# Substitutions in an antibody Fv against density-regulated protein

The target is the SUI1 domain of human density-regulated protein: VTIAKIPRAKKKYVTRVCGLATFEIDLKEAQRFFAQKFSCGASVTGEDEIIIQGDFTDDIIDVIQEKW

The starting Fv, numbered sequentially along each chain, is: VH: EVQLLESGGGLVQPGGSLRLSCAASGFTFSSKKMSWVRQAPGKGLEWVSSIHENGDRIYYADSVKGRFTISRDNSKNTLYLQMNSLRAEDTAVYYCARSGKGGGGTYVPLAVWGQGTTVTVSS VL: QAVLTQPASLSASPGASASLTCTLRSGLDVSFFAIYWYQQKPGSPPQYLLRYGSDSNKQQGSGVPSRFSGSKDASANAGILLISGLQSEDEADYYCMISYALANVFGGGTKLTVL

Folding the sequences together gives this model.
Amino acid sequence: VTIAKIPRAKKKYVTRVCGLATFEIDLKEAQRFFAQKFSCGASVTGEDEIIIQGDFTDDIIDVIQEKW
Amino acid sequence: EVQLLESGGGLVQPGGSLRLSCAASGFTFSSKKMSWVRQAPGKGLEWVSSIHENGDRIYYADSVKGRFTISRDNSKNTLYLQMNSLRAEDTAVYYCARSGKGGGGTYVPLAVWGQGTTVTVSS
Amino acid sequence: QAVLTQPASLSASPGASASLTCTLRSGLDVSFFAIYWYQQKPGSPPQYLLRYGSDSNKQQGSGVPSRFSGSKDASANAGILLISGLQSEDEADYYCMISYALANVFGGGTKLTVL
Repeated sequence: VTIAKIPRAKKKYVTRVCGLATFEIDLKEAQRFFAQKFSCGASVTGEDEIIIQGDFTDDIIDVIQEKW
Repeated sequence: EVQLLESGGGLVQPGGSLRLSCAASGFTFSSKKMSWVRQAPGKGLEWVSSIHENGDRIYYADSVKGRFTISRDNSKNTLYLQMNSLRAEDTAVYYCARSGKGGGGTYVPLAVWGQGTTVTVSS
Repeated sequence: QAVLTQPASLSASPGASASLTCTLRSGLDVSFFAIYWYQQKPGSPPQYLLRYGSDSNKQQGSGVPSRFSGSKDASANAGILLISGLQSEDEADYYCMISYALANVFGGGTKLTVL
């Protein structure tokens, strides 16, 4: 699983999560999970890529393991 | 033995300030996320703030944003809560809490609790 | 609407079982959240009991008896703490908690009385 912080503007970021599909996680379900868990926008943007609105890079591994 | 010991509580007037401390021992302090949780007399638990291991991520409950500042000194194994512009509704027992396992392990954000220190905000 | 709702009180007999519920507000799906449970006795700090995400993703707190267990009722959108073989020392306040929007959110608590 690859996680990256991507700037959008001054102090505005998204978090890119790649690799969930290789663990057989349904990306649509993962999108819904992140959107609820972080109370933010999330989208599937590729075959194995989810974009989450906000900077969650330091929290997301624990959040993923809490669920999966 | 893991131990968390809060101090610095007391009686203060509205608009005043207090600084709480939580002395930690029996574990590697710098490897754990830390939190403050409060409980008003006769009421339930309310999470107040959390701080990550190296202090780079800090989160607050909406009820305290702008008035409270969480910090940590890993060289002294101590967690702090600076409380400014205190209000009557801030009256509570304040607990220090430590995370459990994290990273690749089973994460528990509020796994170990101290005994609490009492803050009373009253004229 | 509160994020988590717990009944204010519950009574059960020694030796019986108690089932404590923690209901998520509409718009939140209980299947997405691990439910953390805490016990608090009068005059004492809360103590972590267990977390339940699923049967394959759960954790018992250190020293917590196996008669305490977690589950979920998806149709009620609720987490459940089951206490079997009730003992008088189980009389306490019980709180549920979830991690939501980078905050830790507690329910209002249930006072369990063992009669």

All structures and binding effects here are computed predictions, not measurements.

## Heavy-chain R57E and light-chain N57T

Heavy-chain R57 forms salt bridges with target D55 and D58, while light-chain N57 hydrogen-bonds to the target backbone at Q65–K67. Do these substitutions weaken or strengthen the predicted grip?

They weaken it greatly, so the starting design remains the template. No reliable pose emerges. Glutamate probably repels the aspartates, though N57T may also contribute.

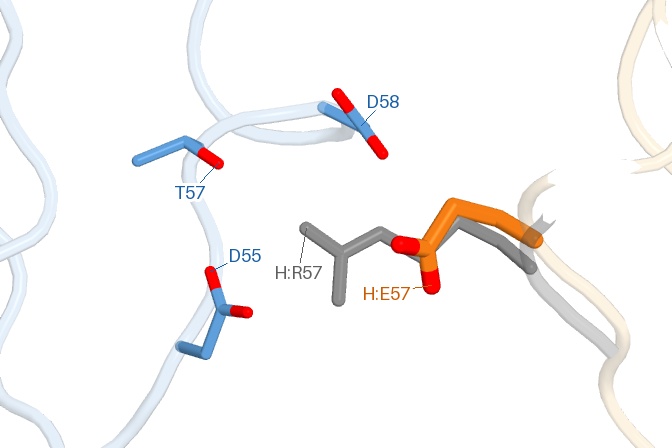
Heavy-chain R57E (old side chain gray, new orange) with target D55, T57 and D58 (blue). Here and below, any dashes link polar atoms that lie close in one sampled model; a bond that most other predictions lack is treated as absent in the text.

## Heavy-chain D56R/T106K

Heavy-chain D56 sits near the similarly charged target D58; heavy-chain T106 makes no lasting contact. Is predicted binding better, worse or tied?

Better, and this design becomes the template. Neither new residue contacts the target steadily, so relief of charge repulsion is a plausible explanation.

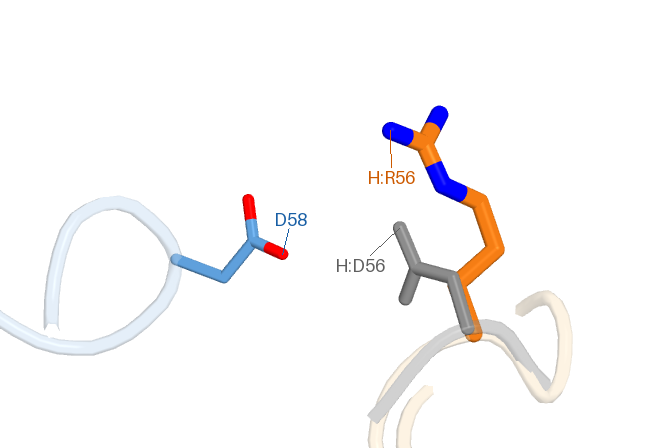
Heavy-chain D56R with target D58.

## Heavy-chain H52R and light-chain G53F/S99D

Heavy-chain H52 touches target D58 and hydrogen-bonds to D59. Light-chain G53 has no steady partner, and S99 makes a backbone hydrogen bond with target K37. Is the modelled change affinity-enhancing, affinity-reducing or affinity-neutral?

Slightly affinity-enhancing, and all three carry forward. R52 bonds to the target's D58 backbone and pairs with D62, which loses its bridge to heavy-chain K33. F53 rests against target E66 and K67. These gains may outweigh placing D99, its backbone bond intact, near target E66.

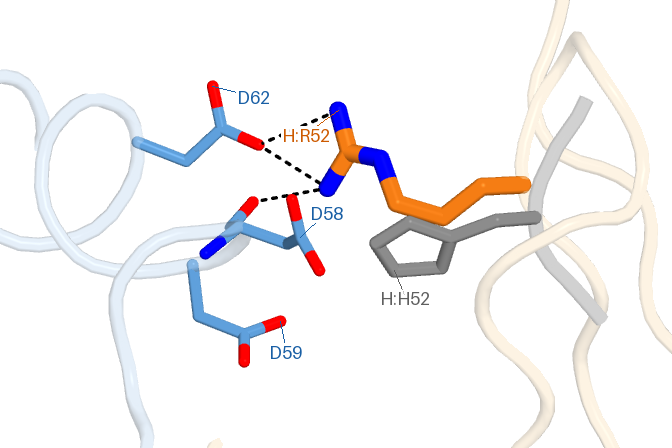
Heavy-chain H52R with target D58, D59 and D62.

## Heavy-chain S99D and light-chain Y100F

Heavy-chain S99 lacks steady contacts; light-chain Y100 lies against target Q36 and S39, hydrogen-bonding to the latter. Is this design expected to bind worse?

No, about equally, and the template stays. F100 keeps the packing without the hydrogen bond, suggesting the hydroxyl is dispensable.

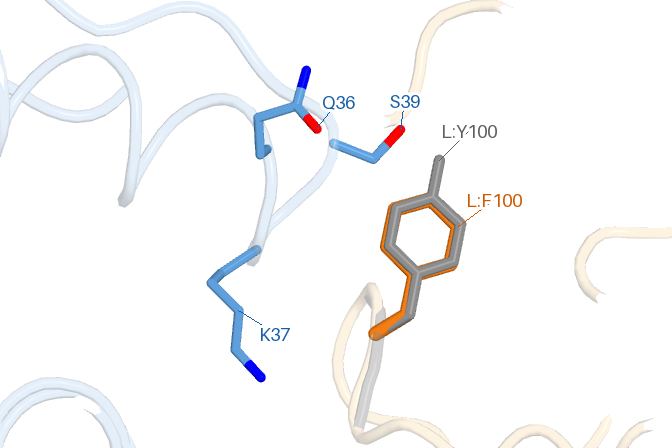
Light-chain Y100F with target Q36, K37 and S39.

## Light-chain F32E/F53Y

Light-chain F32 covers target R32, F33 and Q36, while F53 meets target E66 and K67. Is replacing them bad news for predicted binding?

Yes, it suffers slightly, and neither substitution is kept. E32 gains a salt bridge with target K67 but leaves R32; Y53 additionally reaches target F33. The new charge pair may not repay the lost aromatic packing.

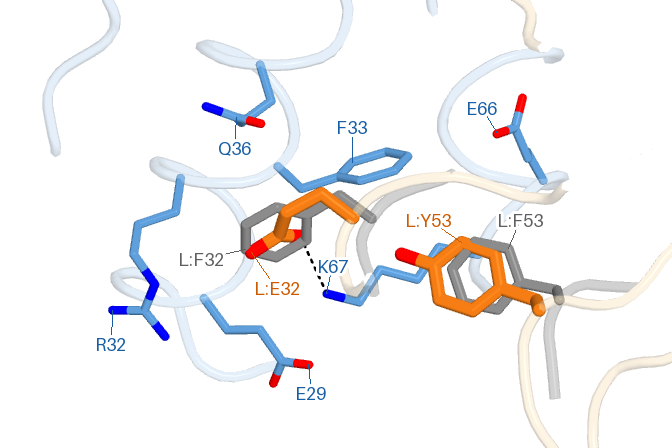
Light-chain F32E/F53Y with target E29, R32, F33, Q36, E66 and K67.

## Heavy-chain I58T/L110G

Neither original residue touches the target consistently. Does this pair weaken or strengthen the modelled grip?

It strengthens it slightly, giving a new template. Both positions still lack steady contacts, but heavy-chain K33 regains target D62, R52 settles against target D58, and K106 bonds to the target's Q65 backbone. The loops may have shifted subtly.

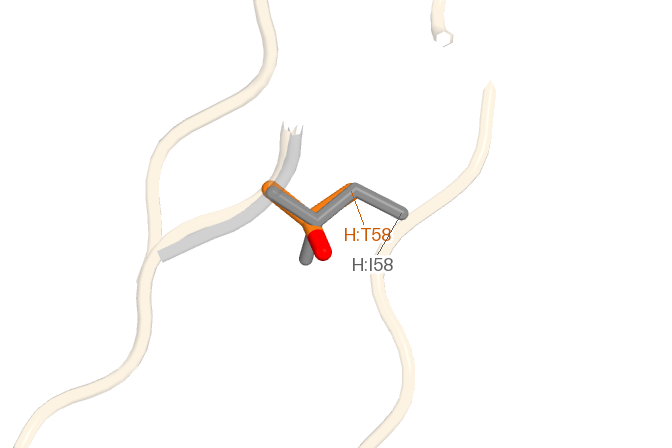
Heavy-chain I58T, with no target residue near enough to draw.

## Heavy-chain S99D/P109A and light-chain S31G

None of these residues has a steady target partner in the template. Is the prediction better, worse or a tie?

Slightly worse, so the template holds. The replacements add no contacts, and the three interactions just gained disappear. Removing proline and adding glycine may loosen the loops.

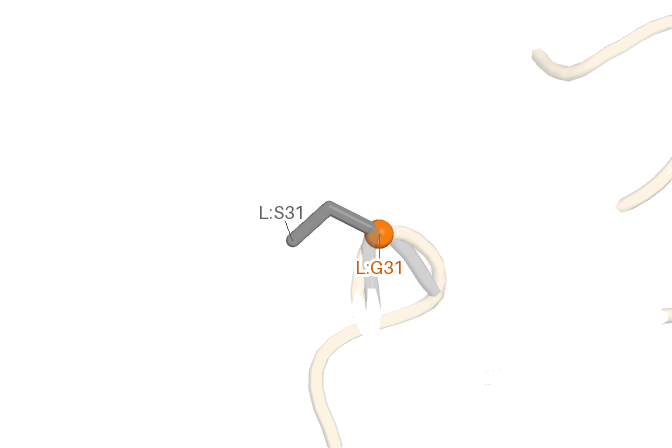
Light-chain S31G, with no target residue near enough to draw.

## Light-chain L28N/F33N

Light-chain L28 grazes target Q36, and light-chain F33 leans on target Q36 and K37. Is the pair predicted to enhance affinity, reduce it or be neutral?

It is neutral and is not adopted. N28 still grazes Q36, while N33 hydrogen-bonds to K37, perhaps offsetting the lost ring.

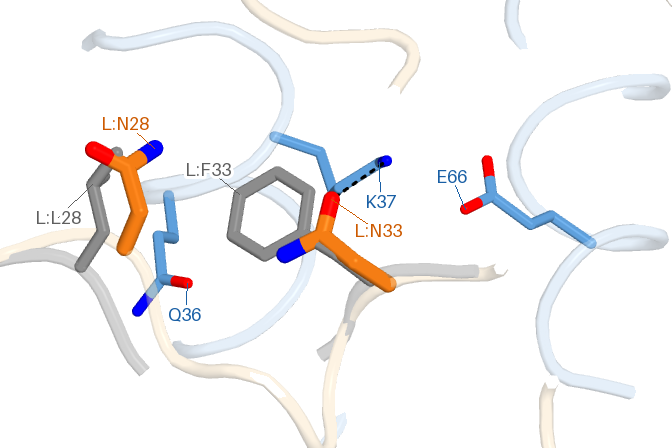
Light-chain L28N/F33N with target Q36, K37 and E66.

## Heavy-chain K33I and light-chain F53Y

Heavy-chain K33 pairs with target D62; light-chain F53 contacts target E66 and K67. Is this design predicted to bind worse?

Yes, worse, and the template stands. Y53 adds a hydrogen bond to K67, but I33 only brushes D62. The missing salt bridge is a likely cost.

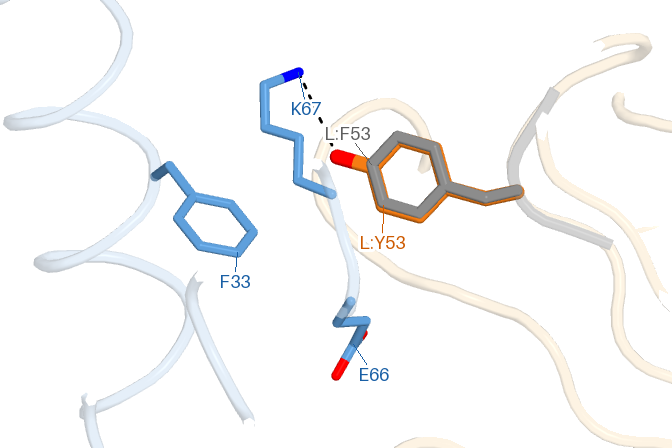
Light-chain F53Y with target F33, E66 and K67.

## Heavy-chain R52H/K106T and light-chain D99S

These substitutions restore starting residues. Heavy-chain R52 holds target D58 and D62, K106 holds target Q65, and light-chain D99 bonds with target K37 near E66. Is reverting bad news for computed binding?

Yes, binding suffers, so the template is unchanged. H52 contacts D58 and D59 without bridging to D62, T106 loses the Q65 bond, and S99 keeps its backbone bond. The heavy-chain losses probably dominate.

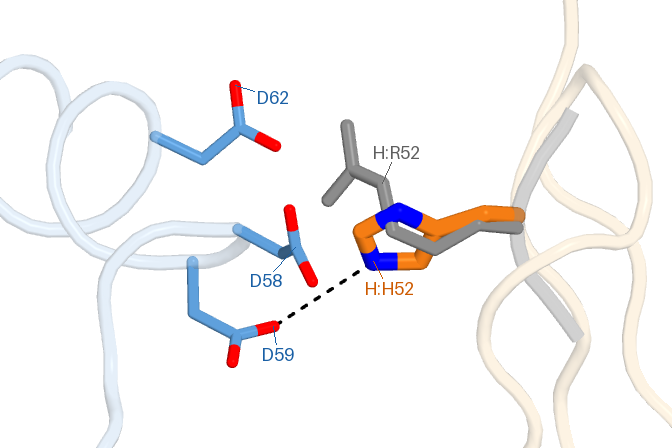
Heavy-chain R52H with target D58, D59 and D62.

## Heavy-chain K32Y and light-chain F53Y/Y100F

Heavy-chain K32 has no stable contact. Light-chain F53 meets target E66 and K67, and Y100 meets target Q36 and S39. Does the predicted grip weaken or strengthen?

It weakens, and the design is set aside. Y53 bonds to K67 but leaves E66, while F100 retains only packing with S39. Reduced packing or the loss of a positive charge could be responsible.

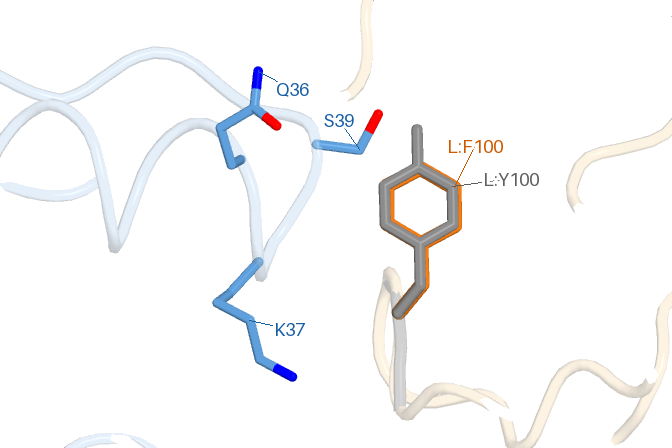
Light-chain Y100F with target Q36, K37 and S39.

## Light-chain D29E/Y100H

Light-chain D29 makes a backbone hydrogen bond with target Q36, and Y100 engages target Q36 and S39. Is modelled binding better, worse or tied?

Tied, leaving the template in place. The backbone bond survives, while H100 only skims the target, suggesting that close packing here is not essential. Heavy-chain K101 replaces K33 as a partner for target D62.

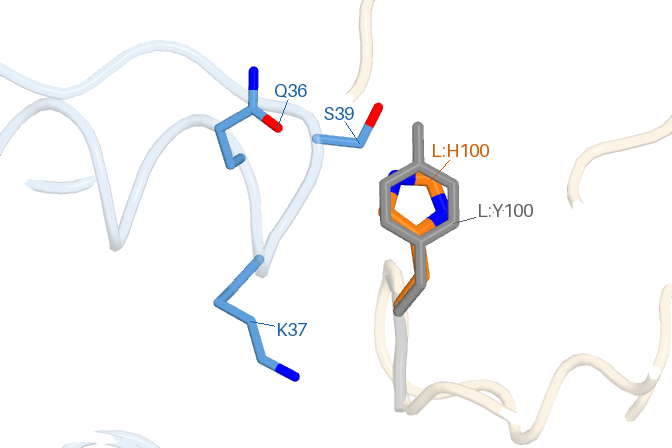
Light-chain Y100H with target Q36, K37 and S39.

## Heavy-chain R52N and light-chain F32Y/A101F

Heavy-chain R52 engages target D58 and D62. Light-chain F32 covers target R32, F33 and Q36, and A101 bonds backbone to backbone with target K37. Is the expected effect affinity-enhancing, affinity-reducing or affinity-neutral?

Strongly affinity-reducing, and nothing carries forward. N52 loses hold of the target, Y32 preserves its contacts, and F101 adds packing with target F38 and S39. Losing arginine is a plausible cause, although heavy-chain R57 picks up D62 and the bulkier light-chain residues may share the blame.

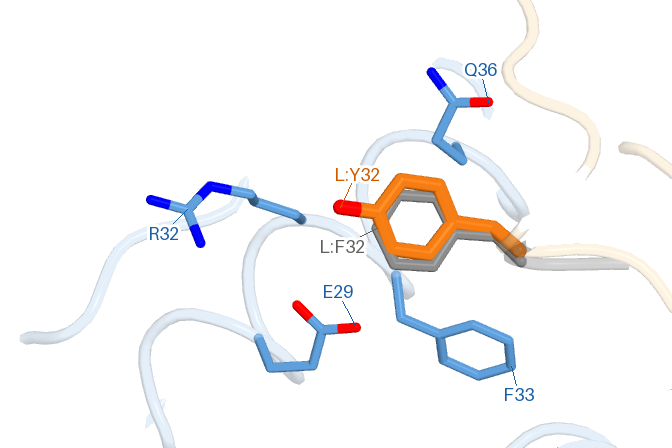
Light-chain F32Y with target E29, R32, F33 and Q36.

## Heavy-chain K33Y and light-chain F33H

Heavy-chain K33 bridges to target D62, and light-chain F33 lies against target Q36 and K37. Is binding expected to worsen?

Yes, it worsens, and the template is retained. H33 hydrogen-bonds to Q36 and K37, but Y33 finds no steady partner. As with K33I, the lost charge pair probably matters.

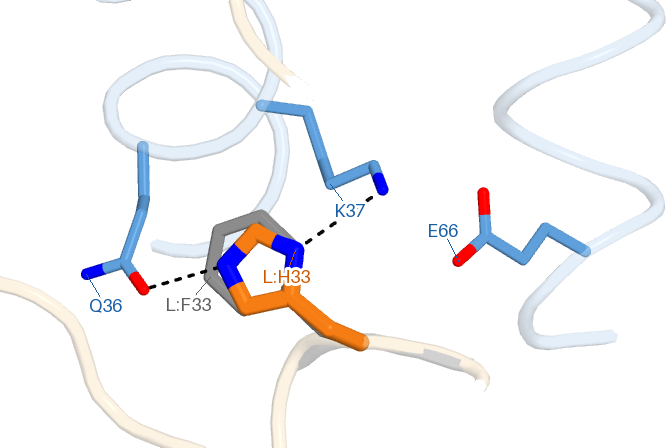
Light-chain F33H with target Q36, K37 and E66.

## What the predictions favor

The best design combines heavy-chain H52R/D56R/I58T/T106K/L110G with light-chain G53F/S99D. It is predicted to bind far better than the start, with moderate confidence in the modelled interface.

Its sequence is: VH: EVQLLESGGGLVQPGGSLRLSCAASGFTFSSKKMSWVRQAPGKGLEWVSSIRENGRRTYYADSVKGRFTISRDNSKNTLYLQMNSLRAEDTAVYYCARSGKGGGGKYVPGAVWGQGTTVTVSS VL: QAVLTQPASLSASPGASASLTCTLRSGLDVSFFAIYWYQQKPGSPPQYLLRYFSDSNKQQGSGVPSRFSGSKDASANAGILLISGLQSEDEADYYCMIDYALANVFGGGTKLTVL

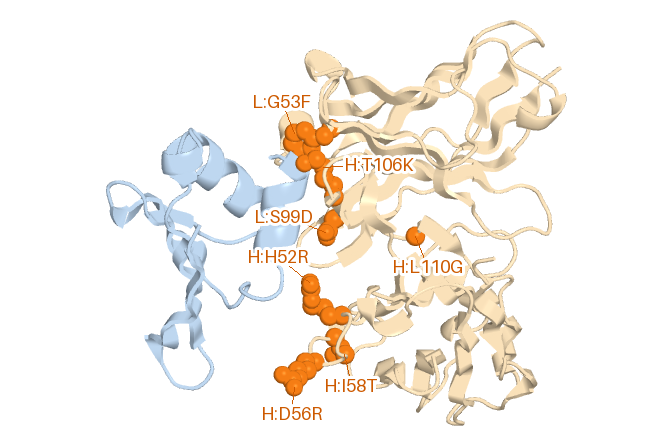
The final complex, with the target pale blue, the binder pale orange and substituted side chains as orange spheres.

Because substitutions come in groups, individual preferences are inferences. The predictions favor positive heavy-chain side chains facing the target's acidic D55–D62 stretch, particularly K33, R52 and R57, with K106 reaching target Q65.

On the light chain, they favor phenylalanines at 32 and 53 against the target's helices. Light-chain N57 and A101 supply hydrogen bonds to the target backbone, and L102, never varied, nestles against target F38, F56 and D59. Light-chain positions 33 and 100 appear more tolerant.

The predictions argue against acidic residues at heavy-chain 56 and 57, and against removing the charge at heavy-chain 33 or 52. Light-chain F53Y also warrants caution, since every design containing it is predicted to bind less well than its template.